A tryptophan on one of the helices of the target, a hexosaminidase, was the landmark of this site, with leucine and methionine nearby and polar side chains around them. The binder was a nanobody, numbered here sequentially along its chain. All structures and outcomes below were computed, and none was tested in the lab.

Target sequence: MINTVPQIVPQPKSVNFMGRWFSFDGFSNMPCFLVRTFSIPKGSWTIEKVEKQGCGISIEEGKVKIWGNSNIAYATIIQLLMQKKDALPEIVIEESFRFSFRGYHLDIARGGVPTVSTFKDILNWLFLLKYNYFAIYLEDLFP

Starting nanobody: DVQLVESGGGLVQPGGSLRLSCAASESISSIDFLAWYRQGPGEQRELVAVINSRRIAVYADSVKGRFTISRDNAKNMVYLLMSNLRPEDTAVYYCNRFLWQPWGQGTQVTVSS

Computed backbone of the complex, before any changes:
Amino acid sequence: MINTVPQIVPQPKSVNFMGRWFSFDGFSNMPCFLVRTFSIPKGSWTIEKVEKQGCGISIEEGKVKIWGNSNIAYATIIQLLMQKKDALPEIVIEESFRFSFRGYHLDIARGGVPTVSTFKDILNWLFLLKYNYFAIYLEDLFP
Amino acid sequence: DVQLVESGGGLVQPGGSLRLSCAASESISSIDFLAWYRQGPGEQRELVAVINSRRIAVYADSVKGRFTISRDNAKNMVYLLMSNLRPEDTAVYYCNRFLWQPWGQGTQVTVSS
Repeated sequence: MINTVPQIVPQPKSVNFMGRWFSFDGFSNMPCFLVRTFSIPKGSWTIEKVEKQGCGISIEEGKVKIWGNSNIAYATIIQLLMQKKDALPEIVIEESFRFSFRGYHLDIARGGVPTVSTFKDILNWLFLLKYNYFAIYLEDLFP
Repeated sequence: DVQLVESGGGLVQPGGSLRLSCAASESISSIDFLAWYRQGPGEQRELVAVINSRRIAVYADSVKGRFTISRDNAKNMVYLLMSNLRPEDTAVYYCNRFLWQPWGQGTQVTVSS
């Protein structure tokens, strides 16, 4: 798997992978919610929001620059870490969103009421897959 | 390295059903995220469904309500039950760890009247 271009879902507008991976020891400033949810280590890397058109990320040694929608950018960072826990690639990713609104509808009528942990799993999936809204479809279930 | 081998594809009429199987060379109990993808003629590979270790799944909008992903950790199998198949479901279907490379050979599904 030498020099394999990292996979990003949904397919971004462009991926420019420079062919190397940096050792990653964790972020000093990733939001605490994401750190806990995805077990991201604390370390010396920083995330810096920059002003730039569109939505994307750029990774250089020790720093991730993000622009546009921060939730989309964080999801991309976490997808990269799911591929290699101890490394981040030297890469520029520009996201492609042909629609400004991407939603997921959950039909829970057949499976009954989900537990809190089940809802958390679903929300984590929707975050990782870059959905920007979530609707729960309930049939009329009478107690 | 876990190797994943797809099978169960074939030719089916619109409205029909197929179950795709994915056999793993090693235990999948420790693999958190398993997925089915597909690639139609001239198209990019797309995520169809993904399932975690607690069997919670998310589906692409185009297949939601028609397809069901499942995993059997005891048999080291991942399945995709496809029902109410449409011509636009015609593709090579791939099973893989979510976000993992490289890809297997896939299994061809052709939905044609």

Initially, the binder's Phe33, Val50, Asn52, Val58 and Phe98 surrounded that tryptophan, target Trp125, while CDR3 reached toward target Gln7 and Gln83. Each mutant was compared with the parent, meaning the best design up to that point. Mutated positions always belong to the binder.

Asn52 to Trp with Leu99 to Gln sharply reduced predicted binding. No reliable pose emerged. Asn52 had hydrogen-bonded to target Asp121, a bond the much bulkier indole could hardly reproduce. Leu99 had nestled among target Gln7, Val9, Gln79, Met82 and Gln83, where an amide would probably pack less well.

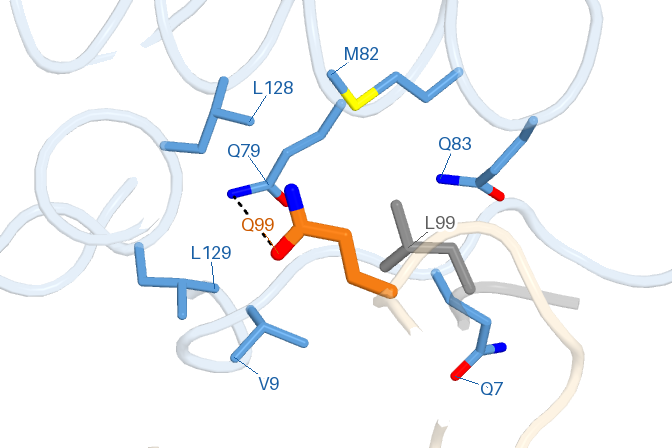
Leu99 to Gln near target Val9, Gln79 and Met82, with the old side chain gray, the new one orange and target residues blue. In every panel, a dashed line is a polar contact in that particular model; the text follows the consensus of the predictions, so the two can differ.

With Asn52 to Ser and Gln101 to Asn, predicted affinity decreased greatly. The complex could not be modelled with confidence. Both side chains became shorter, so Ser52 may have fallen short of target Asp121, or Asn101 of target Thr4 and the Val5 backbone.

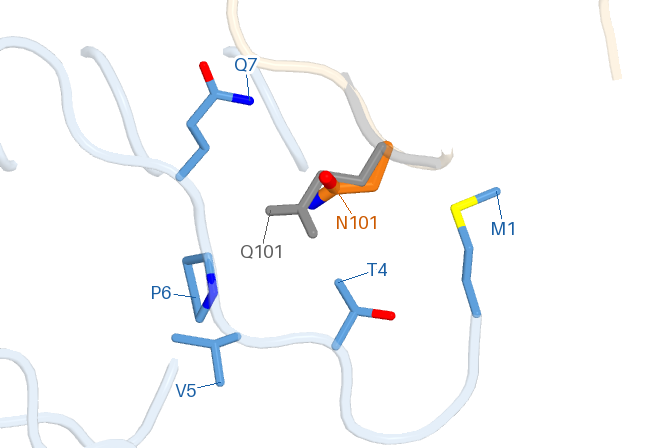
Gln101 to Asn, overlaid on the parent's pose, near target Thr4 and Val5.

Ala57 to Ile plus Tyr59 to Phe made the modelled interaction much weaker. The binder's placement became uncertain. Both original residues had only grazed target Tyr104, and Tyr59 also Tyr131, so direct contacts did not explain the loss.

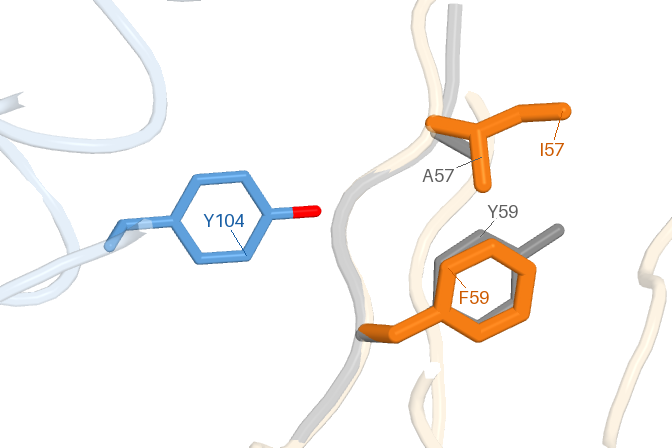
Ala57 to Ile and Tyr59 to Phe, overlaid on the parent's pose, beside target Tyr104.

Predicted binding was reduced by Val50 to Leu with Ile51 to Val. Leu50 still lay against target Trp125, while Val51 gave up a faint contact with it. Binder Ile56 lost its backbone hydrogen bond to Trp125, and binder Lys64 left target Tyr104, suggesting that CDR2 had shifted despite the conservative chemistry.

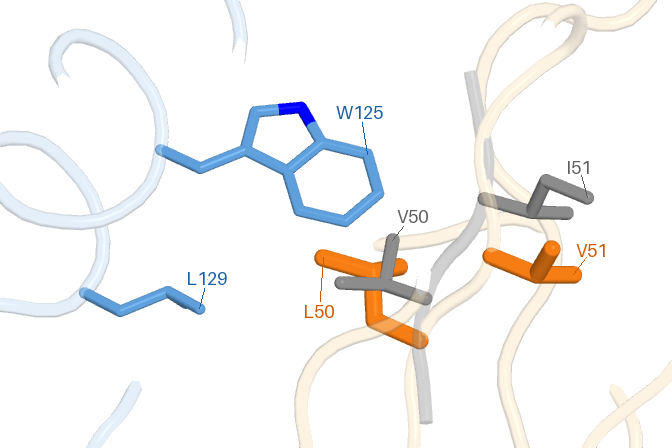
Val50 to Leu and Ile51 to Val, with target Trp125 and Leu129.

Val50 to Gly and Leu99 to Ile brought a large decrease in predicted affinity. There was no dependable pose to inspect. Glycine removed a side chain that had touched target Trp125, and isoleucine, branching closer to the backbone, may have fitted leucine's niche poorly.

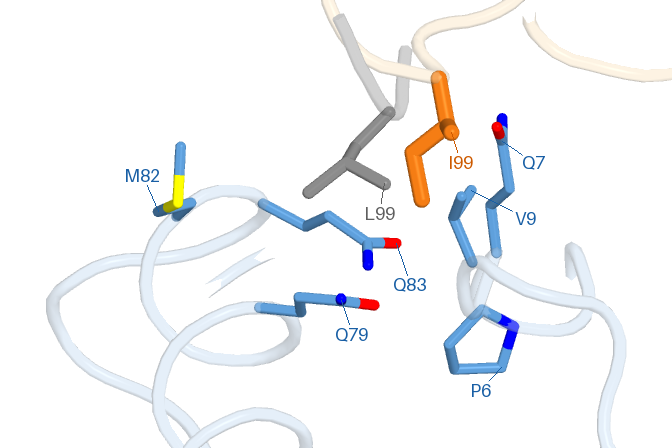
Leu99 to Ile, overlaid on the parent's pose, among target Gln7, Val9, Gln79 and Met82.

The modelled interaction got weaker with Phe98 to Trp and Leu99 to Gly. Phe98 had packed against target Met82, Trp125 and Leu129. The larger Trp98 kept only Leu129 of these and leaned toward Gln79 and Gln83, former partners of Leu99. Gly99 offered just a backbone hydrogen bond to target Gln7, and binder Asn52 lost its bond to target Asp121.

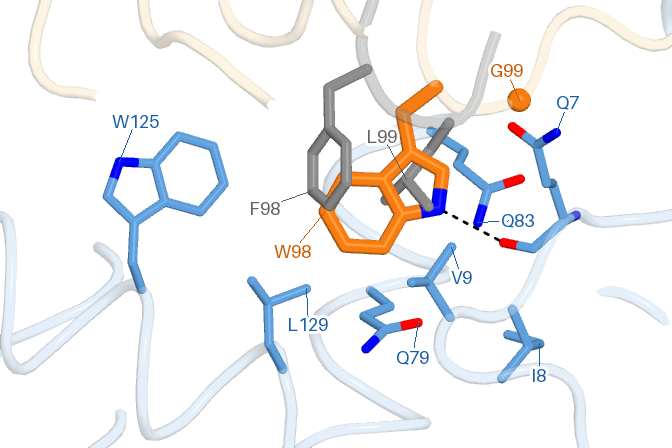
Phe98 to Trp and Leu99 to Gly, with target Gln7, Gln79, Gln83 and Leu129.

Ser29 to Phe, Ile56 to Val and Gln101 to Asn together increased predicted affinity. Val56 retained the packing on target Thr118 and Asp121 and the backbone bond to Trp125, and added Ile122, perhaps because a smaller side chain could sit closer. Position 29 had no stable contact before or after, and Asn101 only brushed the target. This mutant became the parent, and its tolerance of Asn101 cast suspicion on Ser52 in the earlier pair.

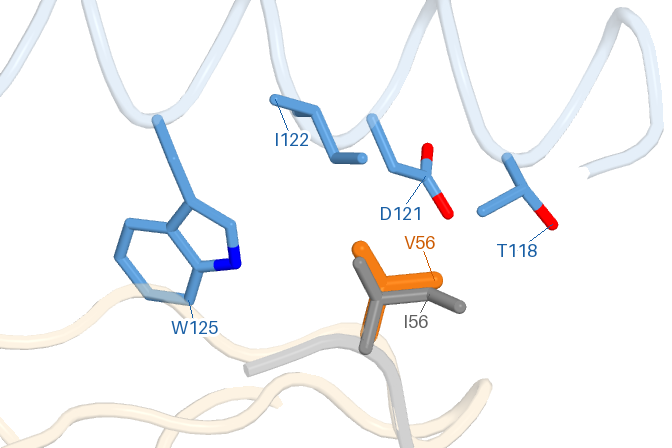
Ile56 to Val beside target Thr118, Asp121, Ile122 and Trp125.

Combining Ile51 to Tyr, Tyr59 to Arg and Phe98 to Met greatly reduced predicted binding. The mutant had no trustworthy pose. Positions 51 and 59 had been marginal contacts, whereas Met98 replaced a rigid ring beside target Trp125 with a flexible chain. Any of the three could have contributed.

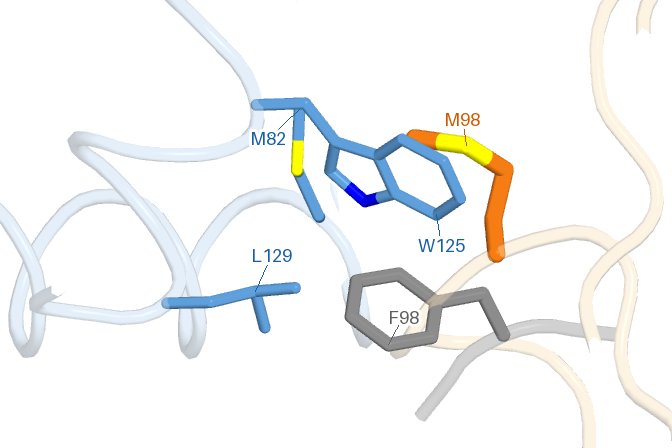
Phe98 to Met near target Met82, Trp125 and Leu129.

Tyr59 to Phe with Leu99 to Phe left the modelled interaction far weaker. No convincing complex formed. Position 59 lost only a hydroxyl at the periphery, while a flat ring at 99 may have been too wide for the space between target Val9, Gln79 and Gln83.

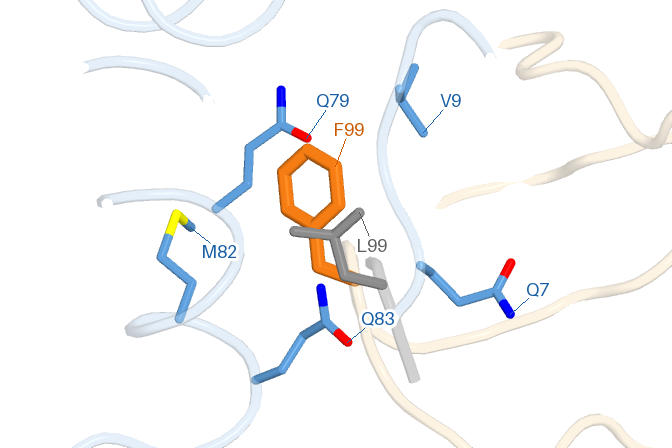
Leu99 to Phe among target Gln7, Val9, Gln79, Met82 and Gln83.

For Phe33 to Tyr with Trp100 to Arg, predicted binding was improved. Tyr33 preserved the aromatic packing on target Met82 and Trp125. Trp100 had contributed a backbone hydrogen bond to target Gln7. Arg100 kept it, packed on Gln83 and hydrogen-bonded to the backbone of Met82 and Gln83, as suits a long donor reaching for carbonyl oxygens. Although binder Leu99 lost touch with target Met82, both mutations were carried forward.

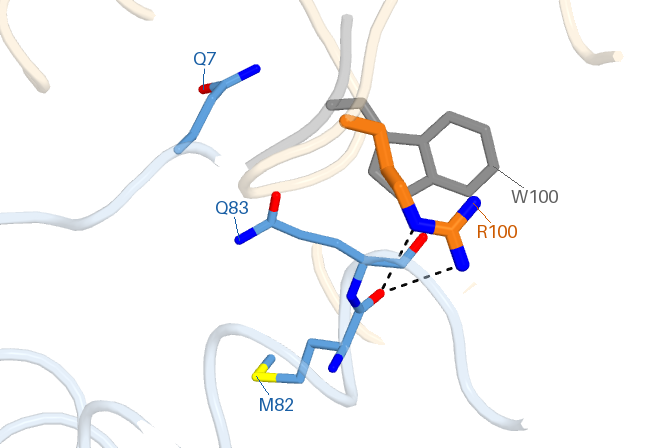
Trp100 to Arg with target Gln7, Met82 and Gln83.

Predicted affinity decreased with Tyr33 to Leu and Tyr59 to Phe. Leu33 touched target Trp125 but no longer Met82, which binder Leu99 picked up, while Phe59 remained peripheral. Binder Val56 and Arg100 each lost a hydrogen bond, and Val58 lost contact with target Leu126. A ring at 33 seemed better able to span Met82 and Trp125.

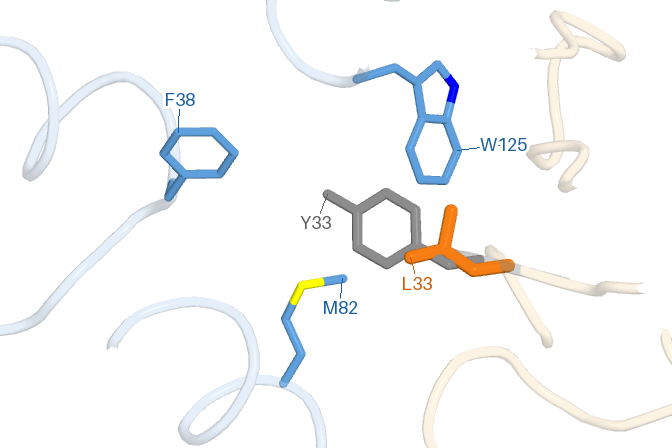
Tyr33 to Leu near target Met82 and Trp125.

Tyr33 to Lys and Asn101 to Lys weakened the modelled interaction severely. The binding mode was left unresolved. Lys33 would have brought a charge to the nonpolar pair of target Met82 and Trp125, and Lys101 replaced an amide that, in this parent, hydrogen-bonded to target Gln7.

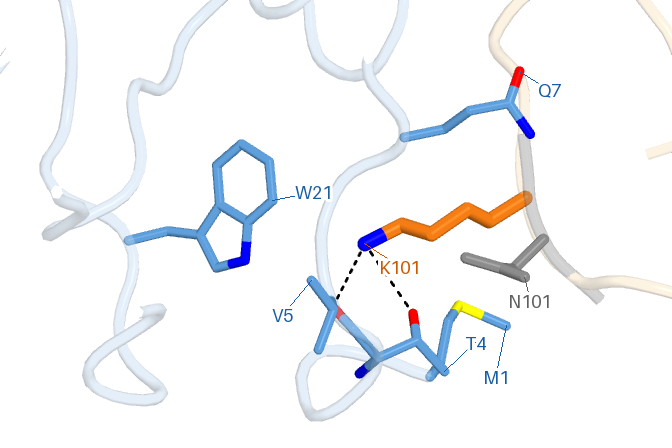
Asn101 to Lys near target Thr4, Val5 and Gln7.

The mutant carrying Tyr59 to Leu, Phe98 to Tyr and Asn101 to Ser showed far lower predicted affinity. Tyr98 held on to target Met82 and Trp125 but lost Val9 and Leu129, possibly because its hydroxyl suited those hydrocarbon neighbors poorly. Ser101 lost the bond to target Gln7, and Leu59 merely skimmed Tyr131. Binder Leu47 gained target Val9, but Leu99 lost it, and Arg100 stopped packing on target Gln83.

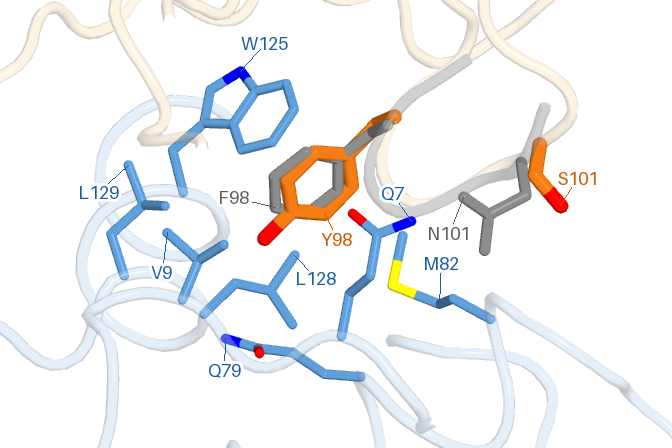
Phe98 to Tyr and Asn101 to Ser, with target Gln7, Val9, Trp125 and Leu129.

Arg54 to Tyr with Leu99 to Lys cut predicted binding drastically. No pose could be assigned with confidence. Neutral tyrosine could not replace the salt bridge from Arg54 to target Asp121, and lysine put a charge where leucine had packed against target Val9.

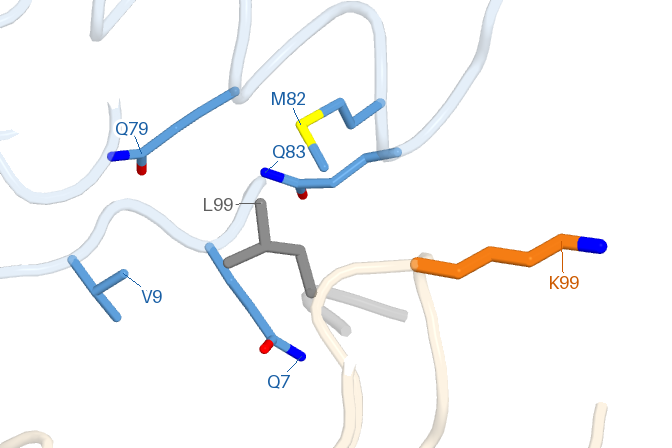
Leu99 to Lys among target Gln7, Val9, Gln79 and Gln83.

Under Val58 to Leu and Arg100 back to Trp, the modelled interaction got weaker. Leu58 touched the same target residues as valine: Tyr104, Trp125, Leu126 and Leu129. Trp100 kept only the backbone bond to target Gln7, though binder Leu99 regained target Met82. This supported a role for the arginine, without excluding crowding by Leu58.

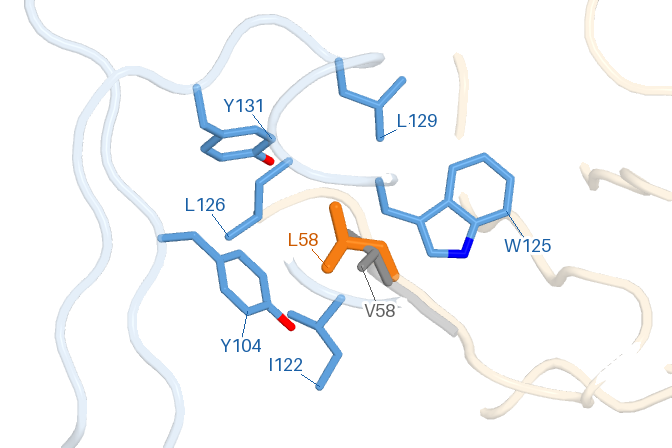
Val58 to Leu with target Tyr104, Trp125, Leu126 and Leu129.

Val50 to Gly paired with Phe98 to Val decreased predicted affinity steeply. The binder found no well-defined position. Both mutations stripped nonpolar bulk from around target Trp125, and valine was probably too short to also reach Val9, Met82 and Leu129 as Phe98 had.

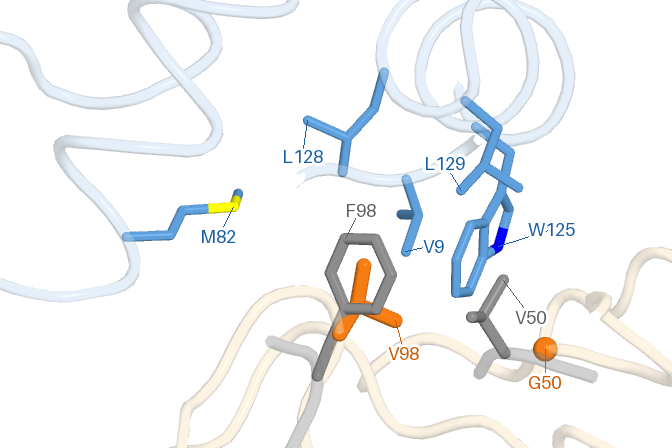
Val50 to Gly and Phe98 to Val, with target Val9, Met82, Trp125 and Leu129.

Ile28 to Leu with Tyr59 to Met made the modelled interaction stronger. Position 28 stayed off the interface, Met59 only grazed target Tyr131, and binder Leu47 lost contact with target Leu129, so the contacts gave no clear reason. Both mutations were kept.

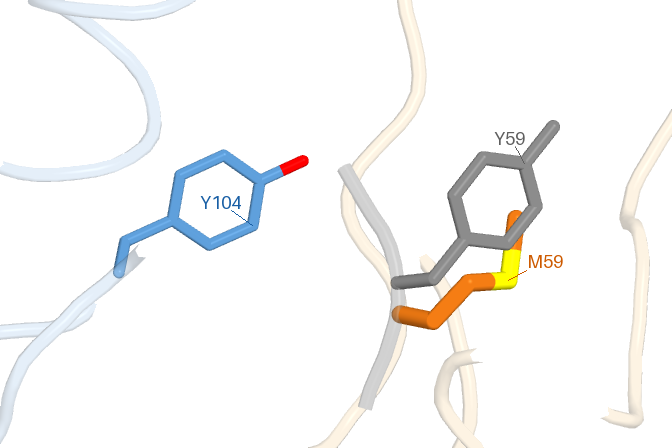
Tyr59 to Met near target Tyr104.

That mutant was the best overall, with a confidently modelled interface and predicted binding far better than at the start. It carried Leu28, Phe29, Tyr33, Val56, Met59, Arg100 and Asn101.

Final nanobody: DVQLVESGGGLVQPGGSLRLSCAASESLFSIDYLAWYRQGPGEQRELVAVINSRRVAVMADSVKGRFTISRDNAKNMVYLLMSNLRPEDTAVYYCNRFLRNPWGQGTQVTVSS

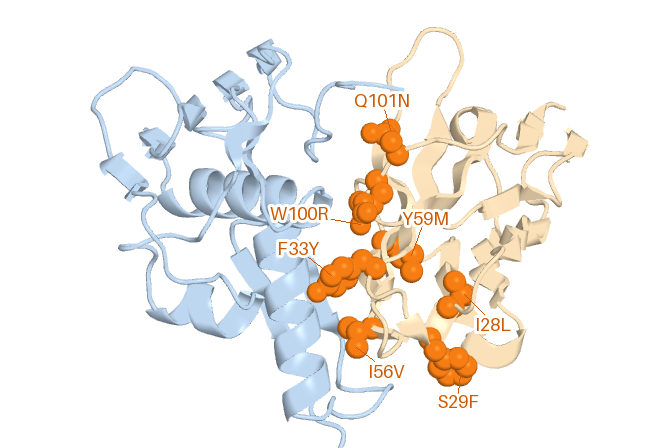
The final complex, with the target pale blue, the binder pale orange and side chains that differ from the start as orange spheres.

Since mutations always came in groups, the preferences at individual positions remained inferences. Above all, the predictions favored close, nonpolar cover for target Trp125 and the nearby Met82 and Leu129: an aromatic ring at binder position 33, phenylalanine at 98, and compact valines at 50, 56 and 58. At target Asp121 they favored a hydrogen bond from binder Asn52 and a salt bridge from Arg54. In CDR3 they favored Leu99 against target Gln7, Val9, Gln79 and Gln83, and Arg100 packing on Gln83 with its backbone bonded to Gln7.

The changes to avoid, by these predictions, were lysine at 33 or 99, glycine at 50, and loss of the binder's partners for Asp121. Every mutant that replaced Phe98 or Leu99 also had lower predicted affinity, even when the replacement was chemically similar.